The target is a DUF1292 domain-containing protein from Eubacteriales.

Target sequence: MSYKILYEDNTEIAEYEAVNKGYRNDVIVIIDNRKYKLYITDMIRLHQDFDSEIDDYGIYQNEPNTIIVKEVSKHEIDKTINYLIKEGFFDKLGCSV

Starting minibinder sequence: DDDDDEDSRYSKKEKAEFADFLERALAAAERAKKNQGPAVVQRFKKLLLLALLQIADLDFDDLGFDDLDDEELDKKLKEALDSVRELAAQ

In silico complex, binder last:
């Protein structure tokens, strides 16, 4: 089945900023009319955020739909989401209605 | 080292740093099972496994996430972490 990736801000400036910040939260994946709002992070940003919260909760819980990519670019996001869809990752997530 | 010869996406130093972070994250996930809820912990562990695969430059298709129970997920996480550490320690 096909899927579609939507960006609320699809400009090159938005992508440049997301790559530099290591994070973006305006990505929506549509699979069979199911919509998933995703929080995209690279490993550096995830590491920084996790260290700040590890002692409070024992685990990082910022967002349950966090997707980790090598770089927060459209290319790496598409590559990772395509893989996750093929592996059924989204079937096990709570569907965002 | 990680020169022009290979398209490794992460250097040995980066792999070592991420492996240490991910090991801490896995330990935190084990502690959290008692307090959090297994579905949240399972999703977090799957995210960590995906990160380990990208760090180790392994094929994503080898894992088959769709049928992993908790014990298999923990086993694959340990195996992937060990692989990243071996690559980082060369």

All structures and binding outcomes here come from computed predictions, not measurements.

Assuming the binder acquires F18Y, L22Y and A28L, the complex is predicted to be less stable. The original residues, all in the binder's second helix, meet target M43, I44 and F50. The mutant has no reliable pose, so crowding by the larger side chains is only a guess. The starting design remains the running best.

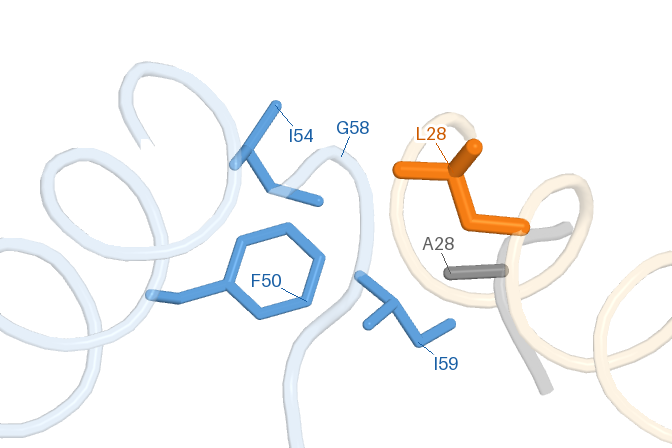
A28L near target F50, I54 and I59, with the old side chain gray, the new one orange and target residues blue. These views use one predicted model apiece and draw its polar contacts as dashes; the discussion ignores those that don't recur across predictions.

The Y10D, A32F, I55M mutant's predicted grip is no tighter or looser than before. Binder F32 extends alanine's contact with target I59 to I54 and G58, while the loop change Y10D gives up packing against target K70. Position 55 still only grazes target M43. Gain and loss may cancel, and the changes are dropped.

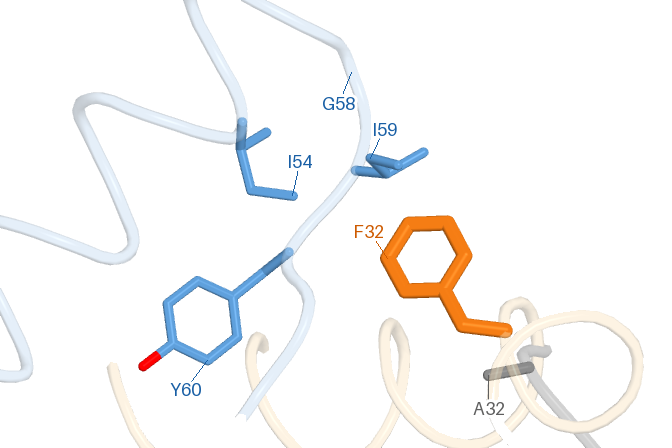
A32F beside target I54, G58, I59 and Y60.

If R24M, A25R and R31F were made, predicted binding would be about the same. Binder R24 trades a hydrogen bond to target H47 and a salt bridge to D51 for methionine packing on F50. Binder R25 lies against target F50 and Y60, and F31 finds no lasting partner. New packing may offset the lost polar bonds, and the running best stands.

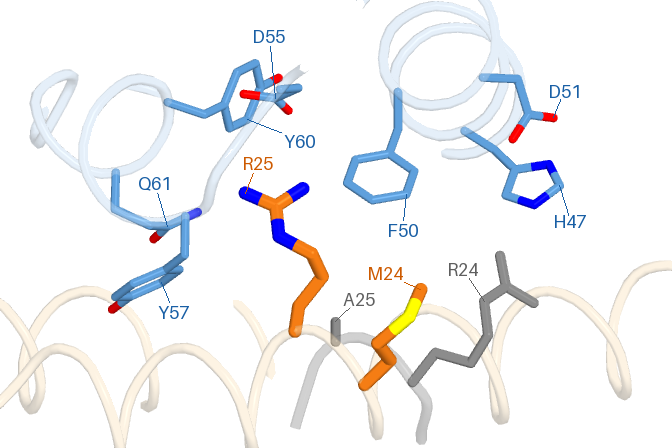
A25R and R24M near target H47, F50, D51 and Y60.

With L50F, L53I and F65M, the modelled complex is as stable as before. In the binder's third helix, the new ring at 50 keeps target L84 and exchanges Y83 for F89, while I53 merely brushes Y83. The pose moves, and loop position 65 loses its backbone hydrogen bond to target K92. None of this is kept.

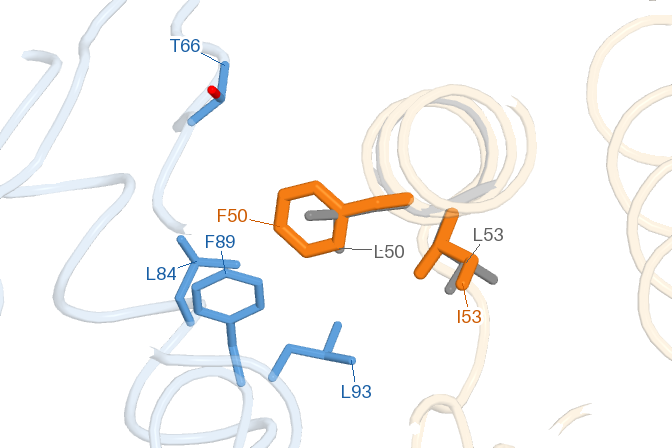
L50F and L53I near target L84 and F89, with the old binder laid onto the new pose.

The R43Y, A51K, L53A mutant's predicted grip is looser than before, and it is discarded. Binder R43 originally rests on target L93, and A51 on M43 and I68. Lysine at 51 would push a long, charged side chain into a nonpolar spot, but without a dependable pose that explanation is tentative.

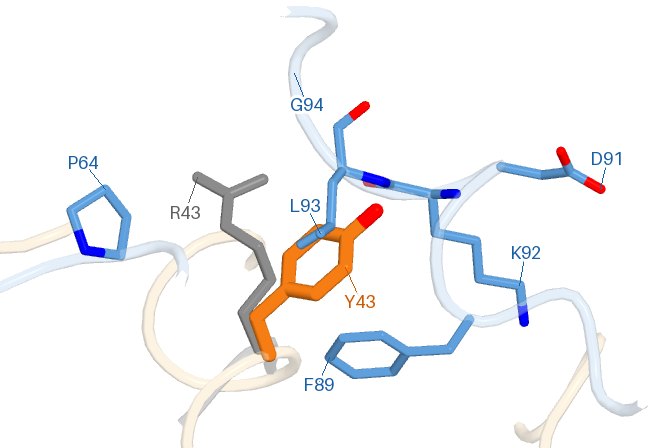
R43Y near target P64, F89 and L93, with the mutant laid onto the earlier pose.

If F21W and L53M were made, binding would be expected to change little. Binder F21 lies against M43, L46, H47 and F50 on a target helix. Tryptophan retains only L46 and H47 in a shifted pose, and position 53 still has no steady partner. The contacts do not explain why the loss is tolerated. The running best is unchanged.

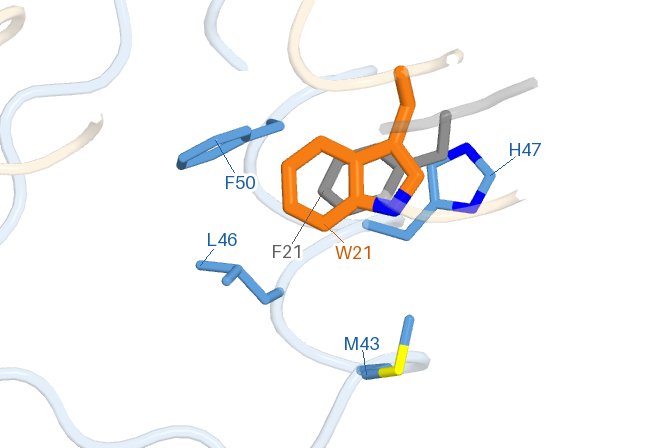
F21W beside target M43, L46, H47 and F50.

Assuming the binder acquires F44M and L68E, predicted stability stays level. Methionine at 44, in the third helix, holds on to target Y60 but lets go of F50, and loop position 68 makes no stable contact either way. A flexible nonpolar side chain seems an adequate substitute for the ring, but the mutant is not adopted.

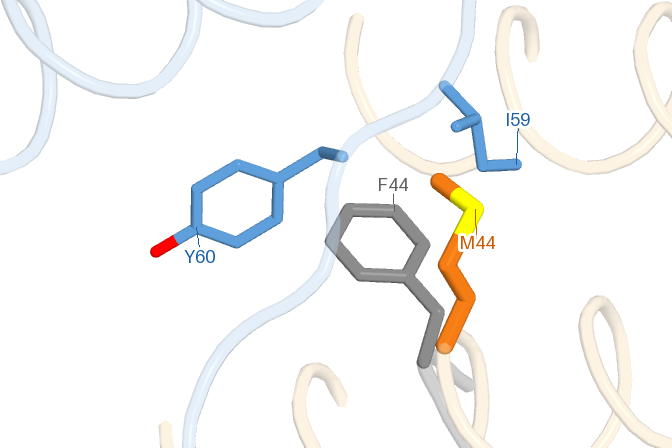
F44M near target I59 and Y60, with the old binder laid onto the new pose.

The Q54I, L63I, F65L mutant's predicted grip is tighter than before. Binder position 54, in the third helix, exchanges a hydrogen bond to target T80 for packing on I68, V69 and K70. Binder I63 and L65 touch the target only lightly, and 65 loses its backbone bond to target K92. Burying isoleucine against the target's strand is a plausible cause, though it is not tested alone. This mutant becomes the running best.

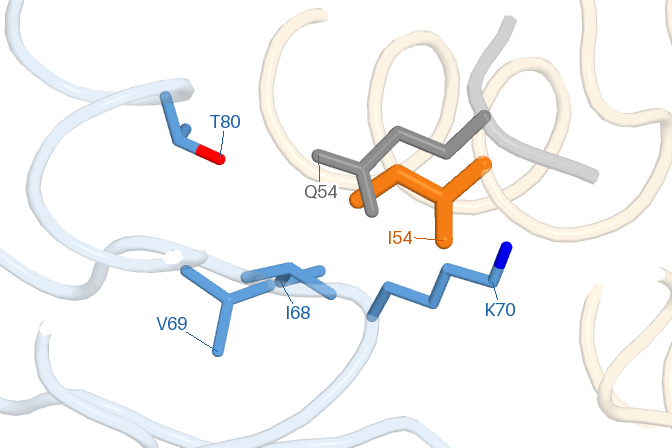
Q54I among target I68, V69, K70 and T80.

If Q36G, I55F and D66Y were made, predicted binding would be compromised. Binder F55 spreads from target M43 to I68, V69 and K70, and Y66 settles on target F89 and K92. Yet binder Y10 and L22 lose target M43, and G36 may loosen the second helix. The new rings perhaps displace useful packing, and the mutant is set aside.

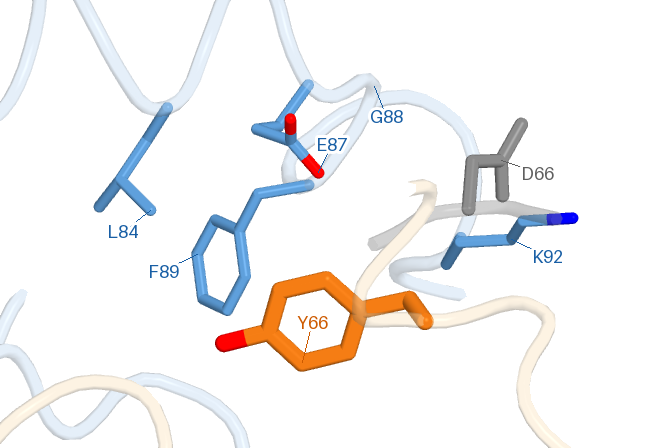
D66Y near target E87, F89 and K92.

With Q36M, R43Y and F60I, the computed complex is less stable, so the running best stays. Binder R43 had packed on target P64 and L93, and loop residue F60 on target Y83. No trustworthy pose emerges. R43Y has now twice accompanied that result, which casts suspicion on it without isolating it.

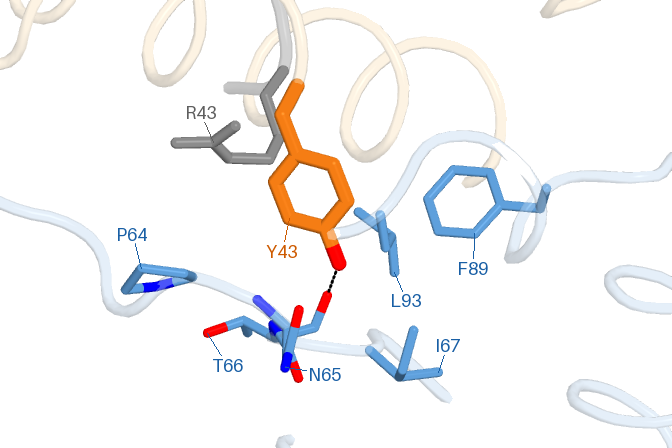
R43Y near target P64, F89 and L93.

The F18L, A25W, A28F mutant's predicted grip matches that of the running best, which it does not replace. Binder W25 reaches past target F50 to Y60 and hydrogen-bonds to N62, while F28 adds target I54. Binder L18 keeps target M43 but loses I44, and binder F44 leaves target Y60. The rings seem to redistribute packing with no net benefit.

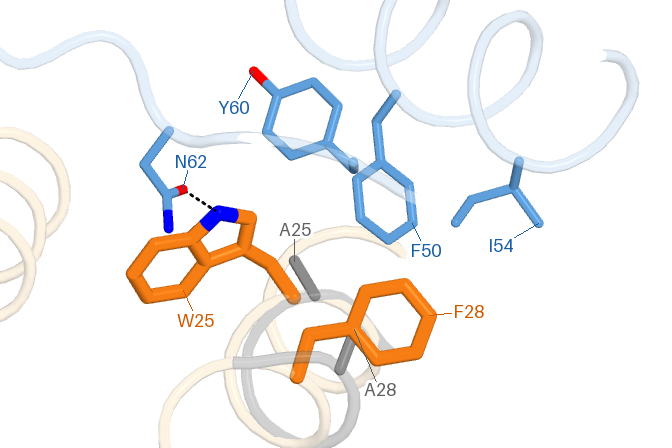
A28F and A25W beside target F50, I54, Y60 and N62.

If F18D, F21Y and L47E were made, predicted binding would be severely compromised. Binder F18 and F21 cover the target helix from M43 to F50, and L47 sits on target T66 and I68. No credible pose is found. Stripping water from two carboxylates at largely nonpolar sites is a likely cost, and the mutant is rejected.

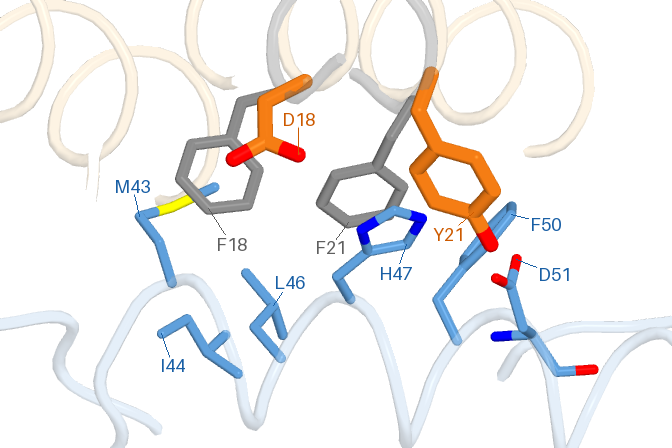
F21Y and F18D near target M43, I44, H47 and F50, with the mutant laid onto the earlier pose.

Assuming the binder acquires F18M and L65E, the modelled complex becomes less stable. Methionine at 18 keeps target M43 but not I44. Binder E65 only skims target K92, and neighboring G64 loses its backbone bond to target E87. Reduced packing or repulsion from that glutamate could be responsible. Neither change is retained.

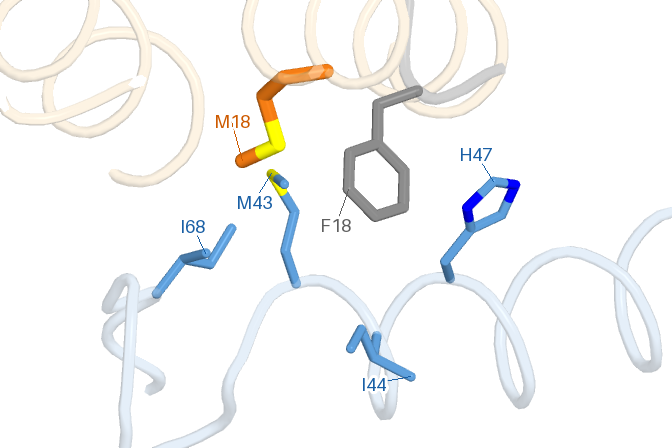
F18M beside target M43, I44 and H47.

The N35R, F60Y, D61M mutant's predicted grip is far tighter than before. In the binder's loop, Y60 preserves the packing and backbone bond to target Y83 and adds a hydrogen bond to T80. Binder M61 packs on target K79 and Y83, where aspartate hardly made contact, while R35 has no steady partner. The pose shifts, bringing binder F21 onto target D51 and I54. The loop changes probably drive the gain, though their shares are unknown, and all three enter the running best.

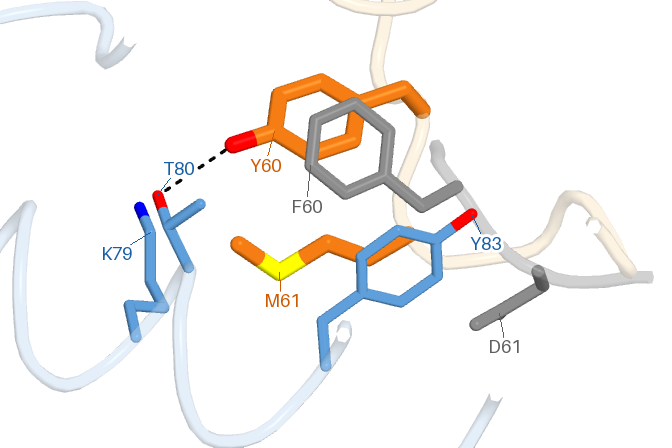
F60Y and D61M beside target K79, T80 and Y83.

If R9K and F18L were made, binding would be expected to weaken. Binder K9 still packs on target K70, but L18 misses target H47, which phenylalanine reached. As the pose moves, binder F21 loses target M43, D51 and I54. The ring at 18 may help seat this helix, although F18L appeared earlier in a neutral mutant. The running best holds.

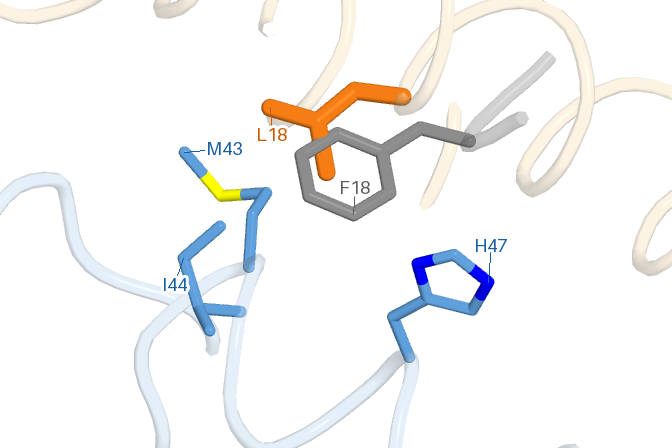
F18L beside target M43, I44 and H47.

With R9E, E17N and L65W, predicted stability falls. Binder E9 removes a like-charge pairing with target K70 but also the packing there, and N17 remains marginal at target H47. Binder W65 hydrogen-bonds to target Y83 and packs on E87 and F89, yet loses the backbone bond to E87. The pose shifts and binder F21 again loses contacts, which may outweigh the additions. These changes are dropped.

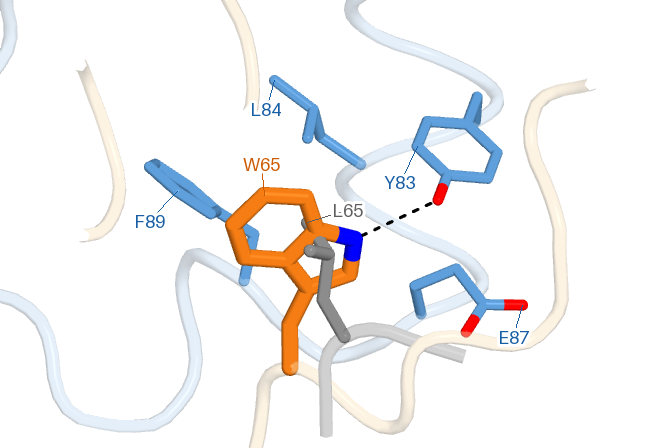
L65W among target Y83, L84, E87 and F89.

The F21M, A28M, V40L mutant's predicted grip is about the same as before. Binder M21 keeps target L46, H47 and F50 but surrenders M43, D51 and I54. Binder M28 gains target I59, perhaps compensating, while L40 just grazes target P64. The running best is kept.

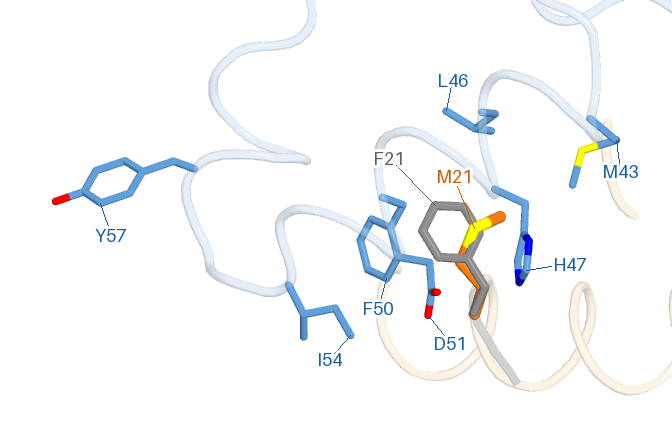
F21M beside target M43, L46, H47, F50 and I54.

If R43L and L48I were made, predicted binding would be improved. Leucine at 43, in the third helix, keeps target F89 and L93 and adds P64 and K92, while binder F44 gains target E63 and P64. Position 48 has no steady contact before or after. The likelier cause is therefore a compact, uncharged side chain fitting a mostly nonpolar patch bordered by lysine. Both changes join the running best.

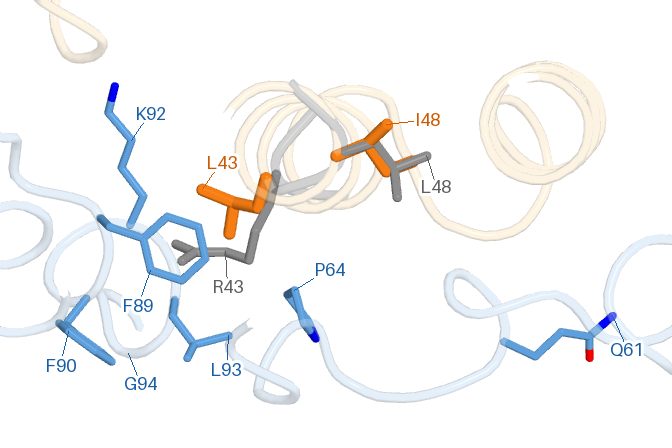
R43L and L48I near target P64, F89, K92 and L93.

Assuming the binder acquires L22G, A25L and P38A, the complex is predicted to be less stable. Binder G22 loses target M43, L25 moves from target I54 to F50 and Y60, and position 38 stays without a partner. Binder Y10, F18 and F21 also shed contacts. Glycine plausibly costs both packing and helix stability, and the mutant is not kept.

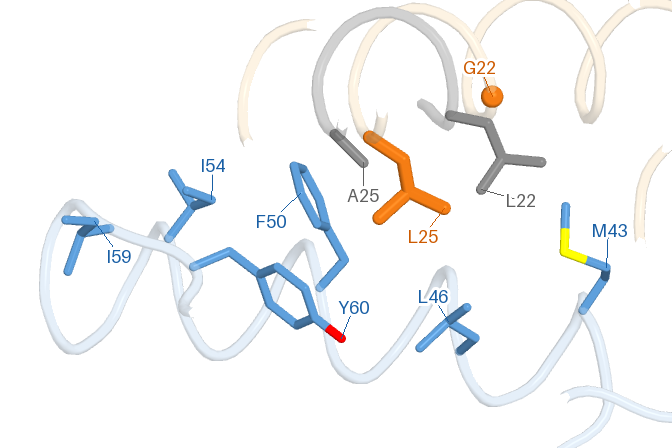
A25L and L22G near target M43, F50, I54 and Y60.

The best design overall carries N35R, R43L, L48I, Q54I, F60Y, D61M, L63I and F65L. It has a confidently modelled interface and is predicted to bind far better than the start.

Final sequence: DDDDDEDSRYSKKEKAEFADFLERALAAAERAKKRQGPAVVQLFKKLILLALLIIADLDYMDIGLDDLDDEELDKKLKEALDSVRELAAQ

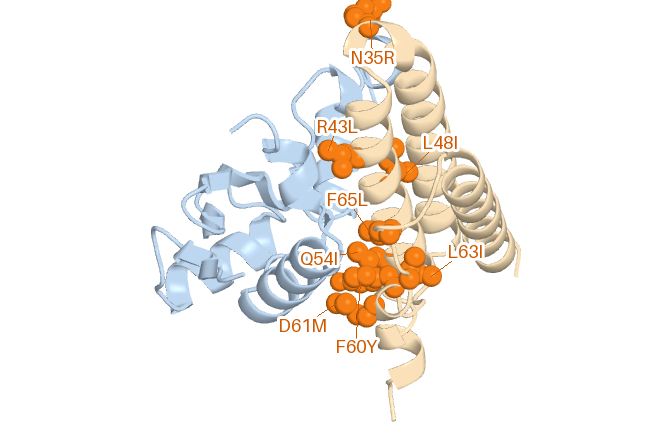
The whole final complex, with the target pale blue, the binder pale orange and side chains that differ from the start as orange spheres.

The predictions favor well-fitted nonpolar packing with hydrogen bonds at its edges. On the binder's second helix, F18, F21 and L22 cover the target helix around M43 and H47, with R24 pairing with target D51 and D55. Position 21 also accepts tryptophan or methionine in the combinations tried. On the third helix, the preferred residues are leucine at 43 against target P64, F89 and L93, nonpolar side chains at 44 and 47, alanine at 51, and isoleucine at 54 against target V69 and K70. In the following loop, tyrosine at 60 and methionine at 61 engage target K79, T80 and Y83, while backbone bonds secure target Y83, E87 and K92.

The predictions argue against charges at binder positions 18, 47 and 51, tyrosine at 43, glycine at 22, and glutamate or tryptophan at 65, although each was tried only alongside other changes. Extra bulk offers little predicted benefit when it comes at the expense of existing packing.